Mutating a nanobody against a bacterial sugar phosphate isomerase/epimerase

The target is a bacterial sugar phosphate isomerase/epimerase: MTLENLNKWAFFYFSPEFSPKENTVINRNAMGTCEMITIGFDPNAKKDGSIIEMAKKLKMEGVQFIELCGGFGPTWVTKINEALDYEIPVGTVTYGPEFRKQLYDIMN

The starting nanobody, numbered sequentially rather than by an antibody scheme, is: EVQLVESGGGLVQPGRSLTLSCAASGFTISGLITGWYRQAPGKQRELVAAIDRSGTYYADSVKGRFTISRDNAKNSIYLQMNSLRPEDTALYYCAAKYLRSVNPYWGQGTQVTVSS

The two are predicted to dock like this:
């Protein structure tokens, strides 16, 4: 794996009381050829359209793919893909079933 | 020769409207991501609105006031700017790019100044 064609990608995650305005970090390699953008959302962002708006903005700015933390799930992979007309990869983190209770207890 | 040419800028009073136009030559825009960026003095260039085959995007600061459109037959994109405010004062750039490219083609810009 060479990653020679990787220039711009993003990771979306949930954390309490985070927002894209306050919780966006852009990491760049020393050569300036690759940007990785992390964007934090409050869980209530699922209800206000800001996740979809950000995904659209990033696609328009040349983001090559978006990865989603496990709190998004497959439903949100579909919602974002439909908004982007499936033109860039969108994926989400998954865990094995042995962690289901631990994750439930952390999130609730 | 690949070229994007903006027009329609000017000096207007707050609350008035302007329409910006951008004509593309030397390439076809119908399969590209196209949009408008703006840069105010001392600020970074920001995406204002964009349009591609899947839909449109608007920055929060202009949503409900600005409308982007594209006429593929005329190879042109437009920005209708209503209810203009002093903070909309900027140099407005037309841009076009291929999907997943970070390097758009840029126009030279058209100035919009909103003041009393």
């Amino acid at each position: 794996m060479t990653l020679e064609n990787l220039n711009k990608w993003a990771f979306f995650y949930f954390s309490p009381e985070f927002s894209p305005k306050e919780n966006t970090v852009i990491n760049r390699n020393a050569m300036g050829t690759c940007e990785m953008i992390t964007i934090g959302f409050d869980p209530n962002a699922k209800k206000d359209g800001s996740i979809i708006e950000m995904a659209k903005k990033l696609k328009m700015e040349g983001v090559q793919f978006i990865e989603l933390c496990g709190g998004f799930g497959p439903t949100w992979v579909t919602k974002i893909n439909e908004a982007l007309d499936y033109e860039i990869p969108v994926g989400t983190v998954t865990y094995g079933p042995e962690f289901r209770k631990q994750l439930y207890d952390i999130m609730n | 020769e690949v070229q994007l040419v903006e027009s329609g800028g000017g000096l207007v009073q707050p609350g008035r409207s302007l329409t910006l136009s951008c004509a593309a030559s030397g390439f076809t825009i119908s399969g590209l991501i196209t949009g408008w960026y703006r840069q105010a003095p001392g600020k970074q260039r920001e995406l204002v609105a964009a349009i591609d085959r899947s839909g449109t995007y608007y920055a929060d600061s202009v949503k409900g006031r600005f409308t982007i459109s594209r006429d593929n037959a005329k190879n042109s994109i437009y920005l209708q700017m209503n209810s203009l405010r002093p903070e909309d004062t900027a140099l407005y750039y037309c841009a076009a790019k291929y999907l997943r490219s970070v390097n758009p083609y840029w126009g030279q810009g058209t100035q919009v100044t909103v003041s009393s």

All structures and binding effects here are computed estimates that experiments would have to confirm.

The starting nanobody is our first reference, the design a variant must beat. We begin with I33W in CDR1, where isoleucine rests against the target's M60. Predicted affinity after I33W stands below that of the reference. The variant cannot be placed reliably on the target, so its contacts are unknown, but the indole may be too large for the space beside M60.

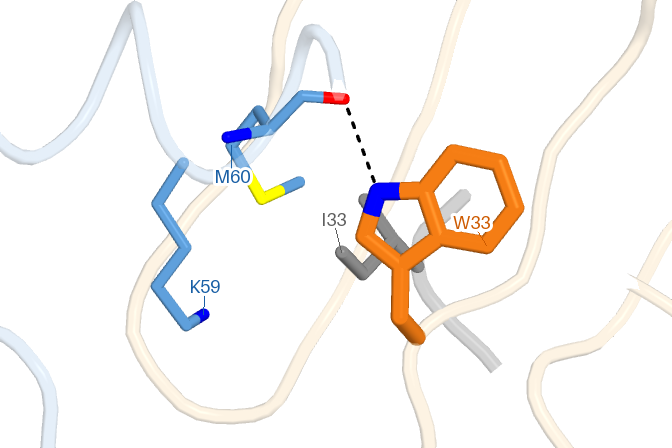
I33W is shown near target K59 and M60, with the old side chain gray, the new one orange and target residues blue. Each close-up shows one of several predicted models, with close polar atoms joined by dashes; the discussion ignores those that don't recur across predictions.

S54Y changes a CDR2 serine that hydrogen-bonds to the target's K59 and touches its D85. Here's the takeaway for S54Y: predicted binding deteriorates. No dependable complex emerges. Tyrosine keeps a hydroxyl but carries it much farther from the backbone, on a ring that probably fits poorly where serine sits.

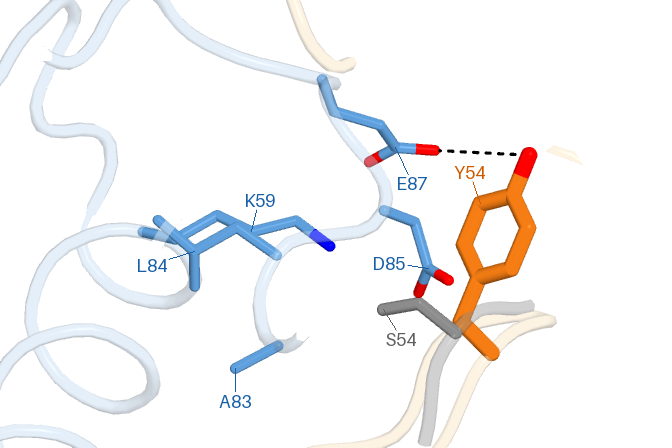
S54Y is shown with target K59, A83, L84, D85 and E87.

R53S replaces the neighboring CDR2 arginine, which forms salt bridges with the target's D85 and E87. Engineered into the reference, the mutation is predicted to preserve binding. Serine hydrogen-bonds to E87. Elsewhere, binder K97 meets target G62, while binder L99 loses target K59 and binder R100 loses target Q64 and its bond to the E87 backbone. The salt bridges apparently add little, as often happens when water competes for the charges. With no gain, the reference keeps R53.

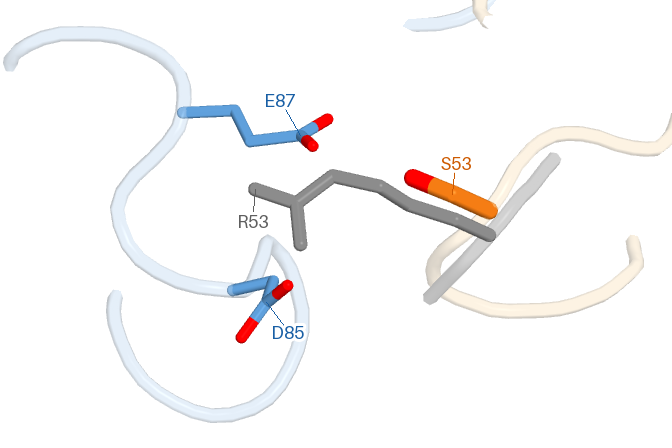
R53S is shown with target D85 and E87.

I51W+V102R alters a CDR2 isoleucine that only grazes the target's M60 and a CDR3 valine that lies against its K8 and G62. With both mutations present, the binder's hold is expected to loosen. The binding geometry is uncertain. Tryptophan could crowd CDR2, or arginine could be repelled by target K8, and this pair cannot separate those effects.

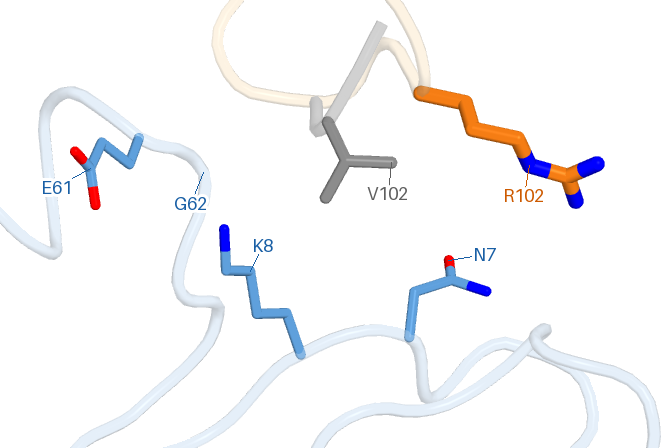
V102R is laid onto the earlier design's pose near target N7, K8, E61 and G62.

S54D returns to the serine that contacts the target's K59 and D85. Predicted affinity after S54D stands far below that of the reference. There is no trustworthy structure to inspect, but charge offers a likely reason. Although aspartate could pair with K59, it would sit near the target's acidic D85 and E87, and the binder's D52 already puts a negative charge close to E87.

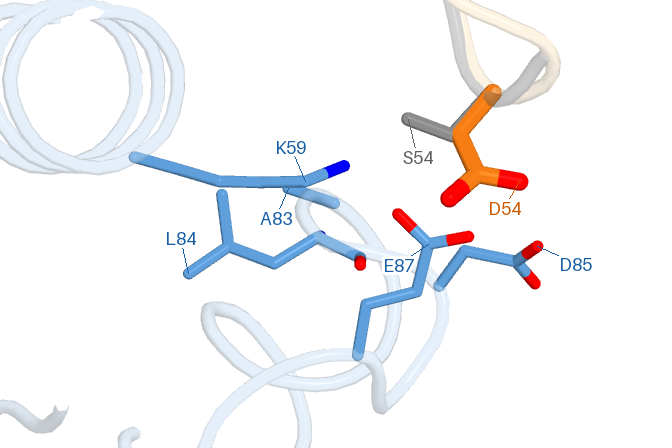
S54D is laid onto the earlier design's pose near target K59, D85 and E87.

S54D+S101R combines that mutation with one at a CDR3 serine that just brushes the target's G62. The takeaway for this pair is that computed binding deteriorates sharply. Again the complex is unresolved. S54D alone is enough to cause a large loss, so all we learn about S101R is that it fails to rescue it.

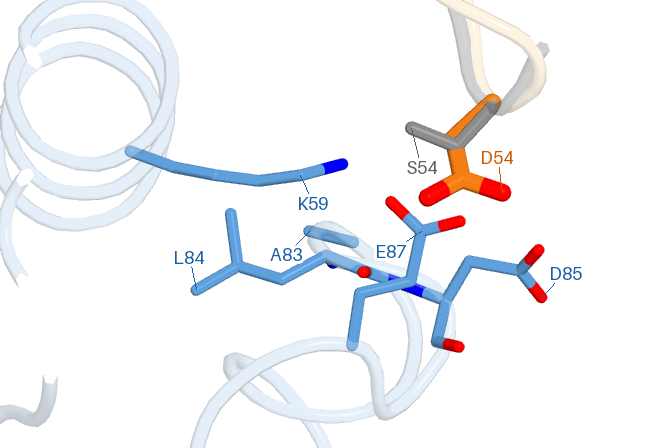
S54D from S54D+S101R is laid onto the earlier design's pose near target K59, D85 and E87.

I33T puts a smaller, more polar residue in place of the isoleucine touching the target's M60. Introduced into the reference, it loosens predicted binding, and the nanobody finds no convincing placement. Threonine keeps the branched shape but offers less hydrocarbon to the methionine. Since tryptophan also loses, the position seems to need both moderate size and nonpolar character.

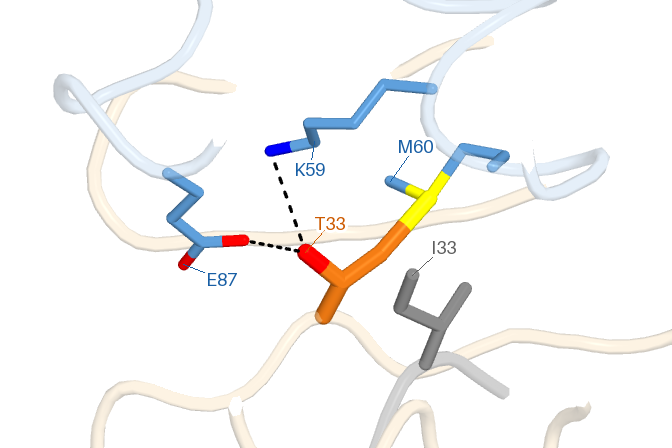
I33T is shown with target K59, M60 and E87.

I33Q+L99D changes the same M60 contact along with a CDR3 leucine that nestles against the target's K59, E87 and I88. Provided both mutations are present, the binder's hold is expected to loosen greatly. No reliable contacts can be read. Two nonpolar side chains become polar, and one brings a negative charge toward target E87, so either or both could be responsible.

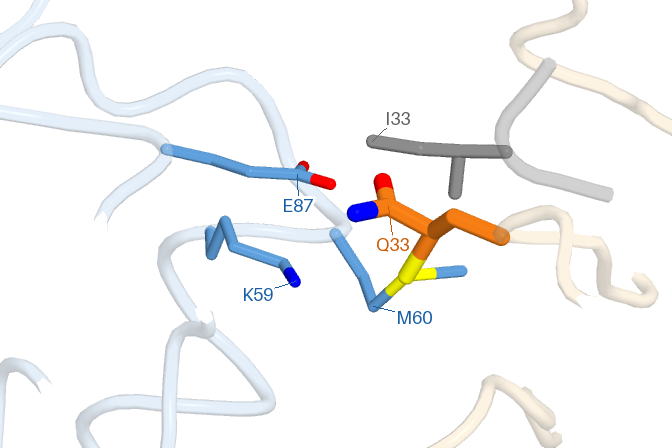
I33Q is shown with target K59, M60 and E87.

L99Y changes only that leucine beside the target's K59, E87 and I88. Modelled affinity after L99Y falls below that of the reference. The variant's position on the target is unclear, though a plausible reading is that a long, flat aromatic side chain fits this patch less well than a compact aliphatic one.

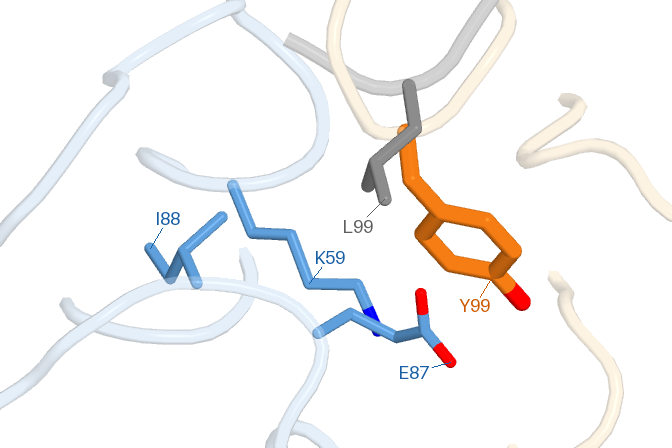
L99Y is shown with target K59, E87 and I88.

L99I swaps the same leucine, with the same three partners, for its isomer. Here the takeaway is that predicted binding improves. Isoleucine itself contacts only target E87. Binder V102 picks up target Q64, while binder R100 loses its packing against Q64 and I88. These contacts do not explain the gain, although branching nearer the backbone may steady the loop. The L99I variant becomes the reference.

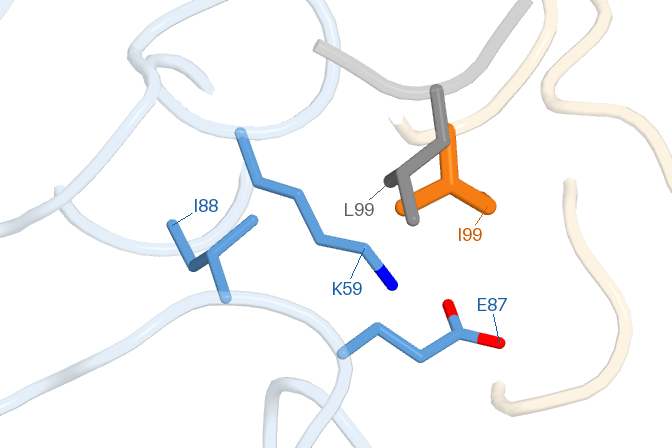
L99I is shown with target K59, E87 and I88.

R53N revisits the arginine paired with the target's D85 and E87. Built into the new reference, the mutation preserves computed binding. Asparagine makes no lasting contact with the target, while the binder's framework L47 gains one with target E61. Two neutral replacements now suggest that these salt bridges are dispensable. Neither is an improvement, so R53 stays.

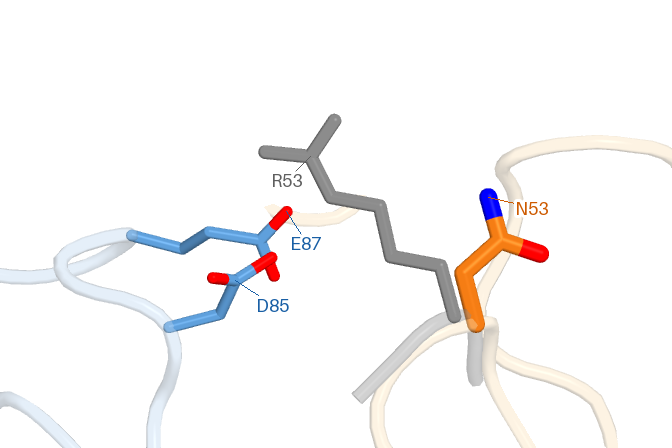
R53N is shown with target D85 and E87.

A50L enlarges a CDR2 alanine that sits against the target's M60. Provided A50L is present, the binder's hold is predicted to loosen. Leucine reaches target K56, K57 and M60, and the nanobody shifts. Binder I33 moves from target K59 to K56, and binder Y37 meets target M60 and hydrogen-bonds to E61. Binder D52 moves away from target E87 but also loses its salt bridge to K59. The extra bulk probably pushes the binder into an arrangement whose new contacts do not repay those it breaks.

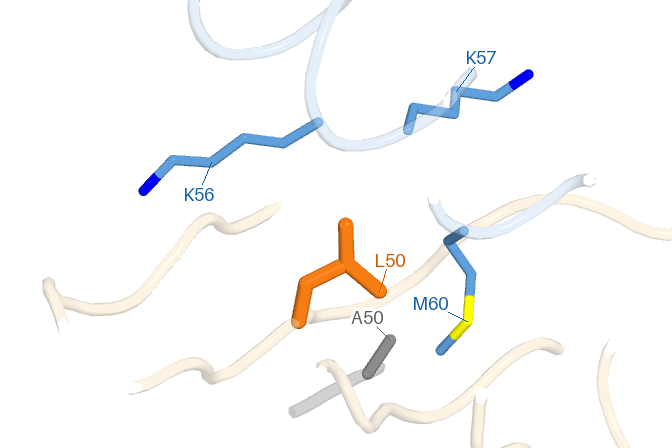
A50L is shown with target K56, K57 and M60.

I99R places a positive charge where the binder's isoleucine touches the target's E87. Predicted affinity after I99R stands below that of the reference. Arginine keeps that contact and adds a salt bridge to E87, while binder D52 gains target M60 and binder I33 loses target K59. The ion pair may not cover the cost of ordering and partly dehydrating a long, charged side chain.

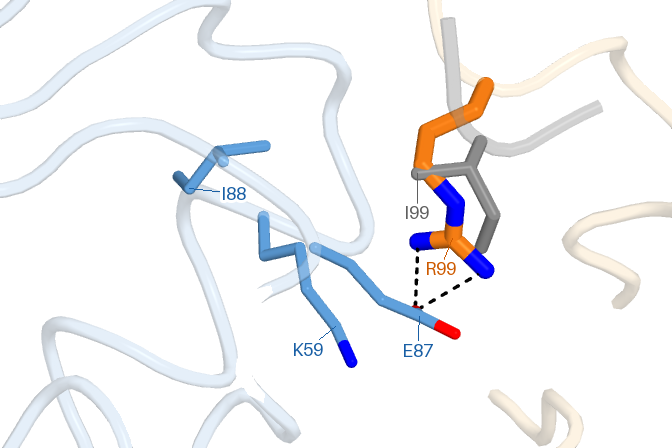
I99R is shown with target K59, E87 and I88.

I51A trims the CDR2 isoleucine that makes only glancing contact with the target's M60. The takeaway for I51A is that modelled binding improves. Alanine is just as marginal a contact, but binder D52 now lies against M60, and binder K97 hydrogen-bonds to the target backbone at M60 and E61. Binder I33 and V102 lose target K59 and Q64, respectively. The effect looks indirect, with the smaller residue perhaps letting its neighbors settle. The reference now carries I51A+L99I.

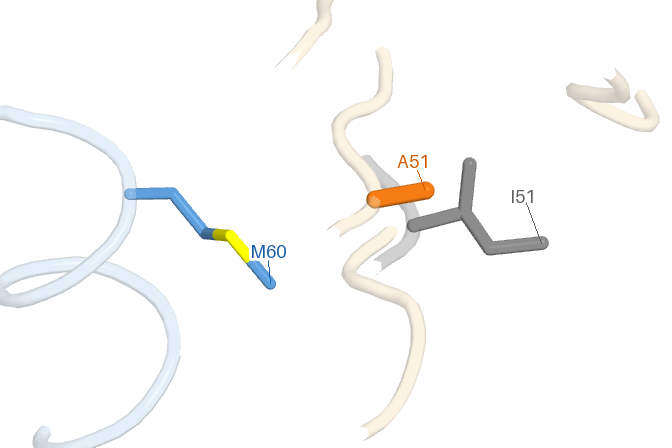
I51A is shown with target M60.

A51M+I99N changes the alanine at the edge of the target's M60 and the isoleucine on its E87. Engineered into the reference, the pair greatly loosens predicted binding, leaving no credible bound structure. Renewed bulk at 51 and polarity at 99 both run against the earlier trends, but neither mutation is tested alone.

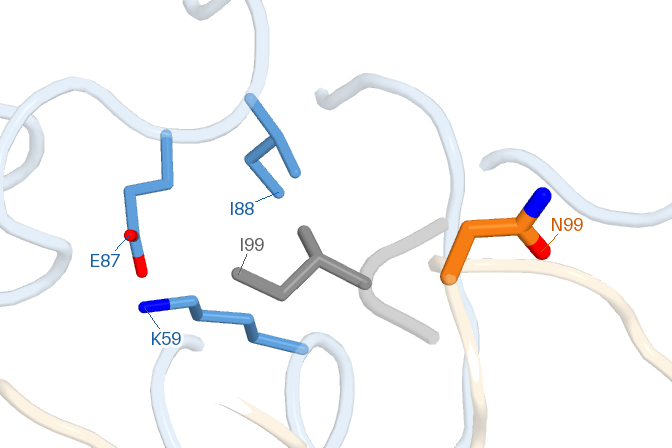
I99N is laid onto the earlier design's pose near target K59, E87 and I88.

V102P+P104N alters two CDR3 residues: a valine that now touches the target's N7 and K8, and a proline with no consistent target contact. With both mutations present, the binder's hold is expected to tighten. P102 lies against target N5 and N7, while N104 still has no regular partner. Binder R100 trades packing against target Q64 for a hydrogen bond to it from its own backbone, and binder K97 loses its bond to the target's M60 backbone. Relocating the proline may favor a better-fitting loop shape, though the credit belongs to the pair. Both mutations are kept.

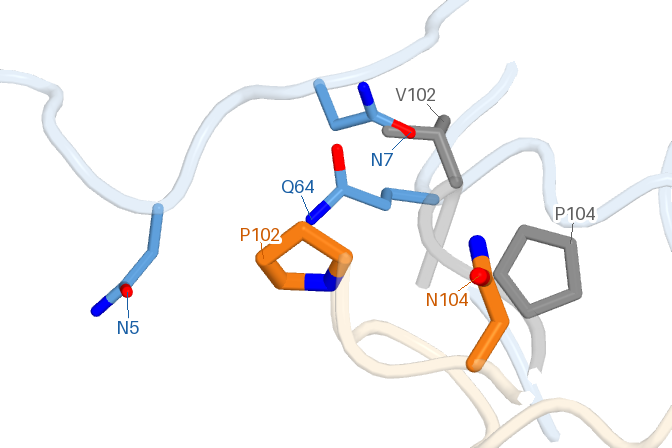
V102P+P104N is shown near target N5, N7 and Q64, with the old binder laid onto the new pose.

The best design overall is I51A+L99I+V102P+P104N. It is predicted to bind far better than the start, and its modelled interface is moderately confident.

Its sequence is: EVQLVESGGGLVQPGRSLTLSCAASGFTISGLITGWYRQAPGKQRELVAAADRSGTYYADSVKGRFTISRDNAKNSIYLQMNSLRPEDTALYYCAAKYIRSPNNYWGQGTQVTVSS

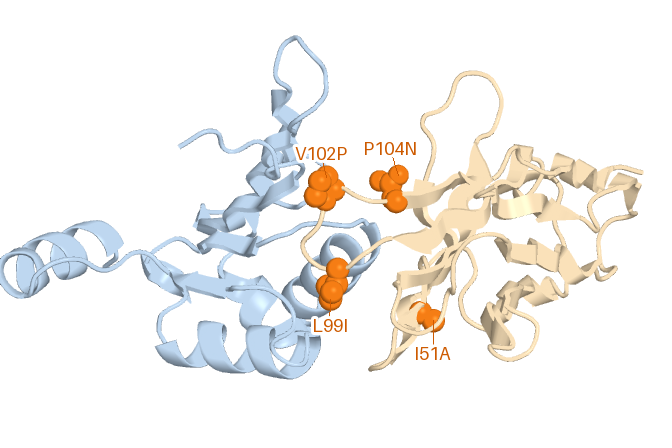
The whole complex shows the target in pale blue, the binder in pale orange and the side chains that differ from the start as orange spheres.

Taken together, the predictions favor a binder that fits closely around the target's M60, with a medium-sized nonpolar side chain at 33 and a small one at 50. Binder D52 and Y57 also touch M60, with D52 forming a salt bridge to target K59, and binder L47 and K97 engage target E61. None of these four is mutated, so their importance is inferred from structure alone. Just off this patch, alanine is preferred to isoleucine at binder position 51.

Near the target's D85, E87 and I88, the predictions favor a small, neutral serine at binder position 54 and a compact aliphatic residue, best of all isoleucine, at 99. Position 53 accepts arginine, serine or asparagine. Further along CDR3, R100 hydrogen-bonds to target Q64 and the E87 backbone, and proline at 102, against target N5 and N7, is favored in combination with asparagine at 104.

The predictions argue against added bulk at 33, 50 or 54, a polar residue at 33, and tyrosine or arginine at 99. The strongest warning from any single mutation is against aspartate at 54, beside the target's acidic loop.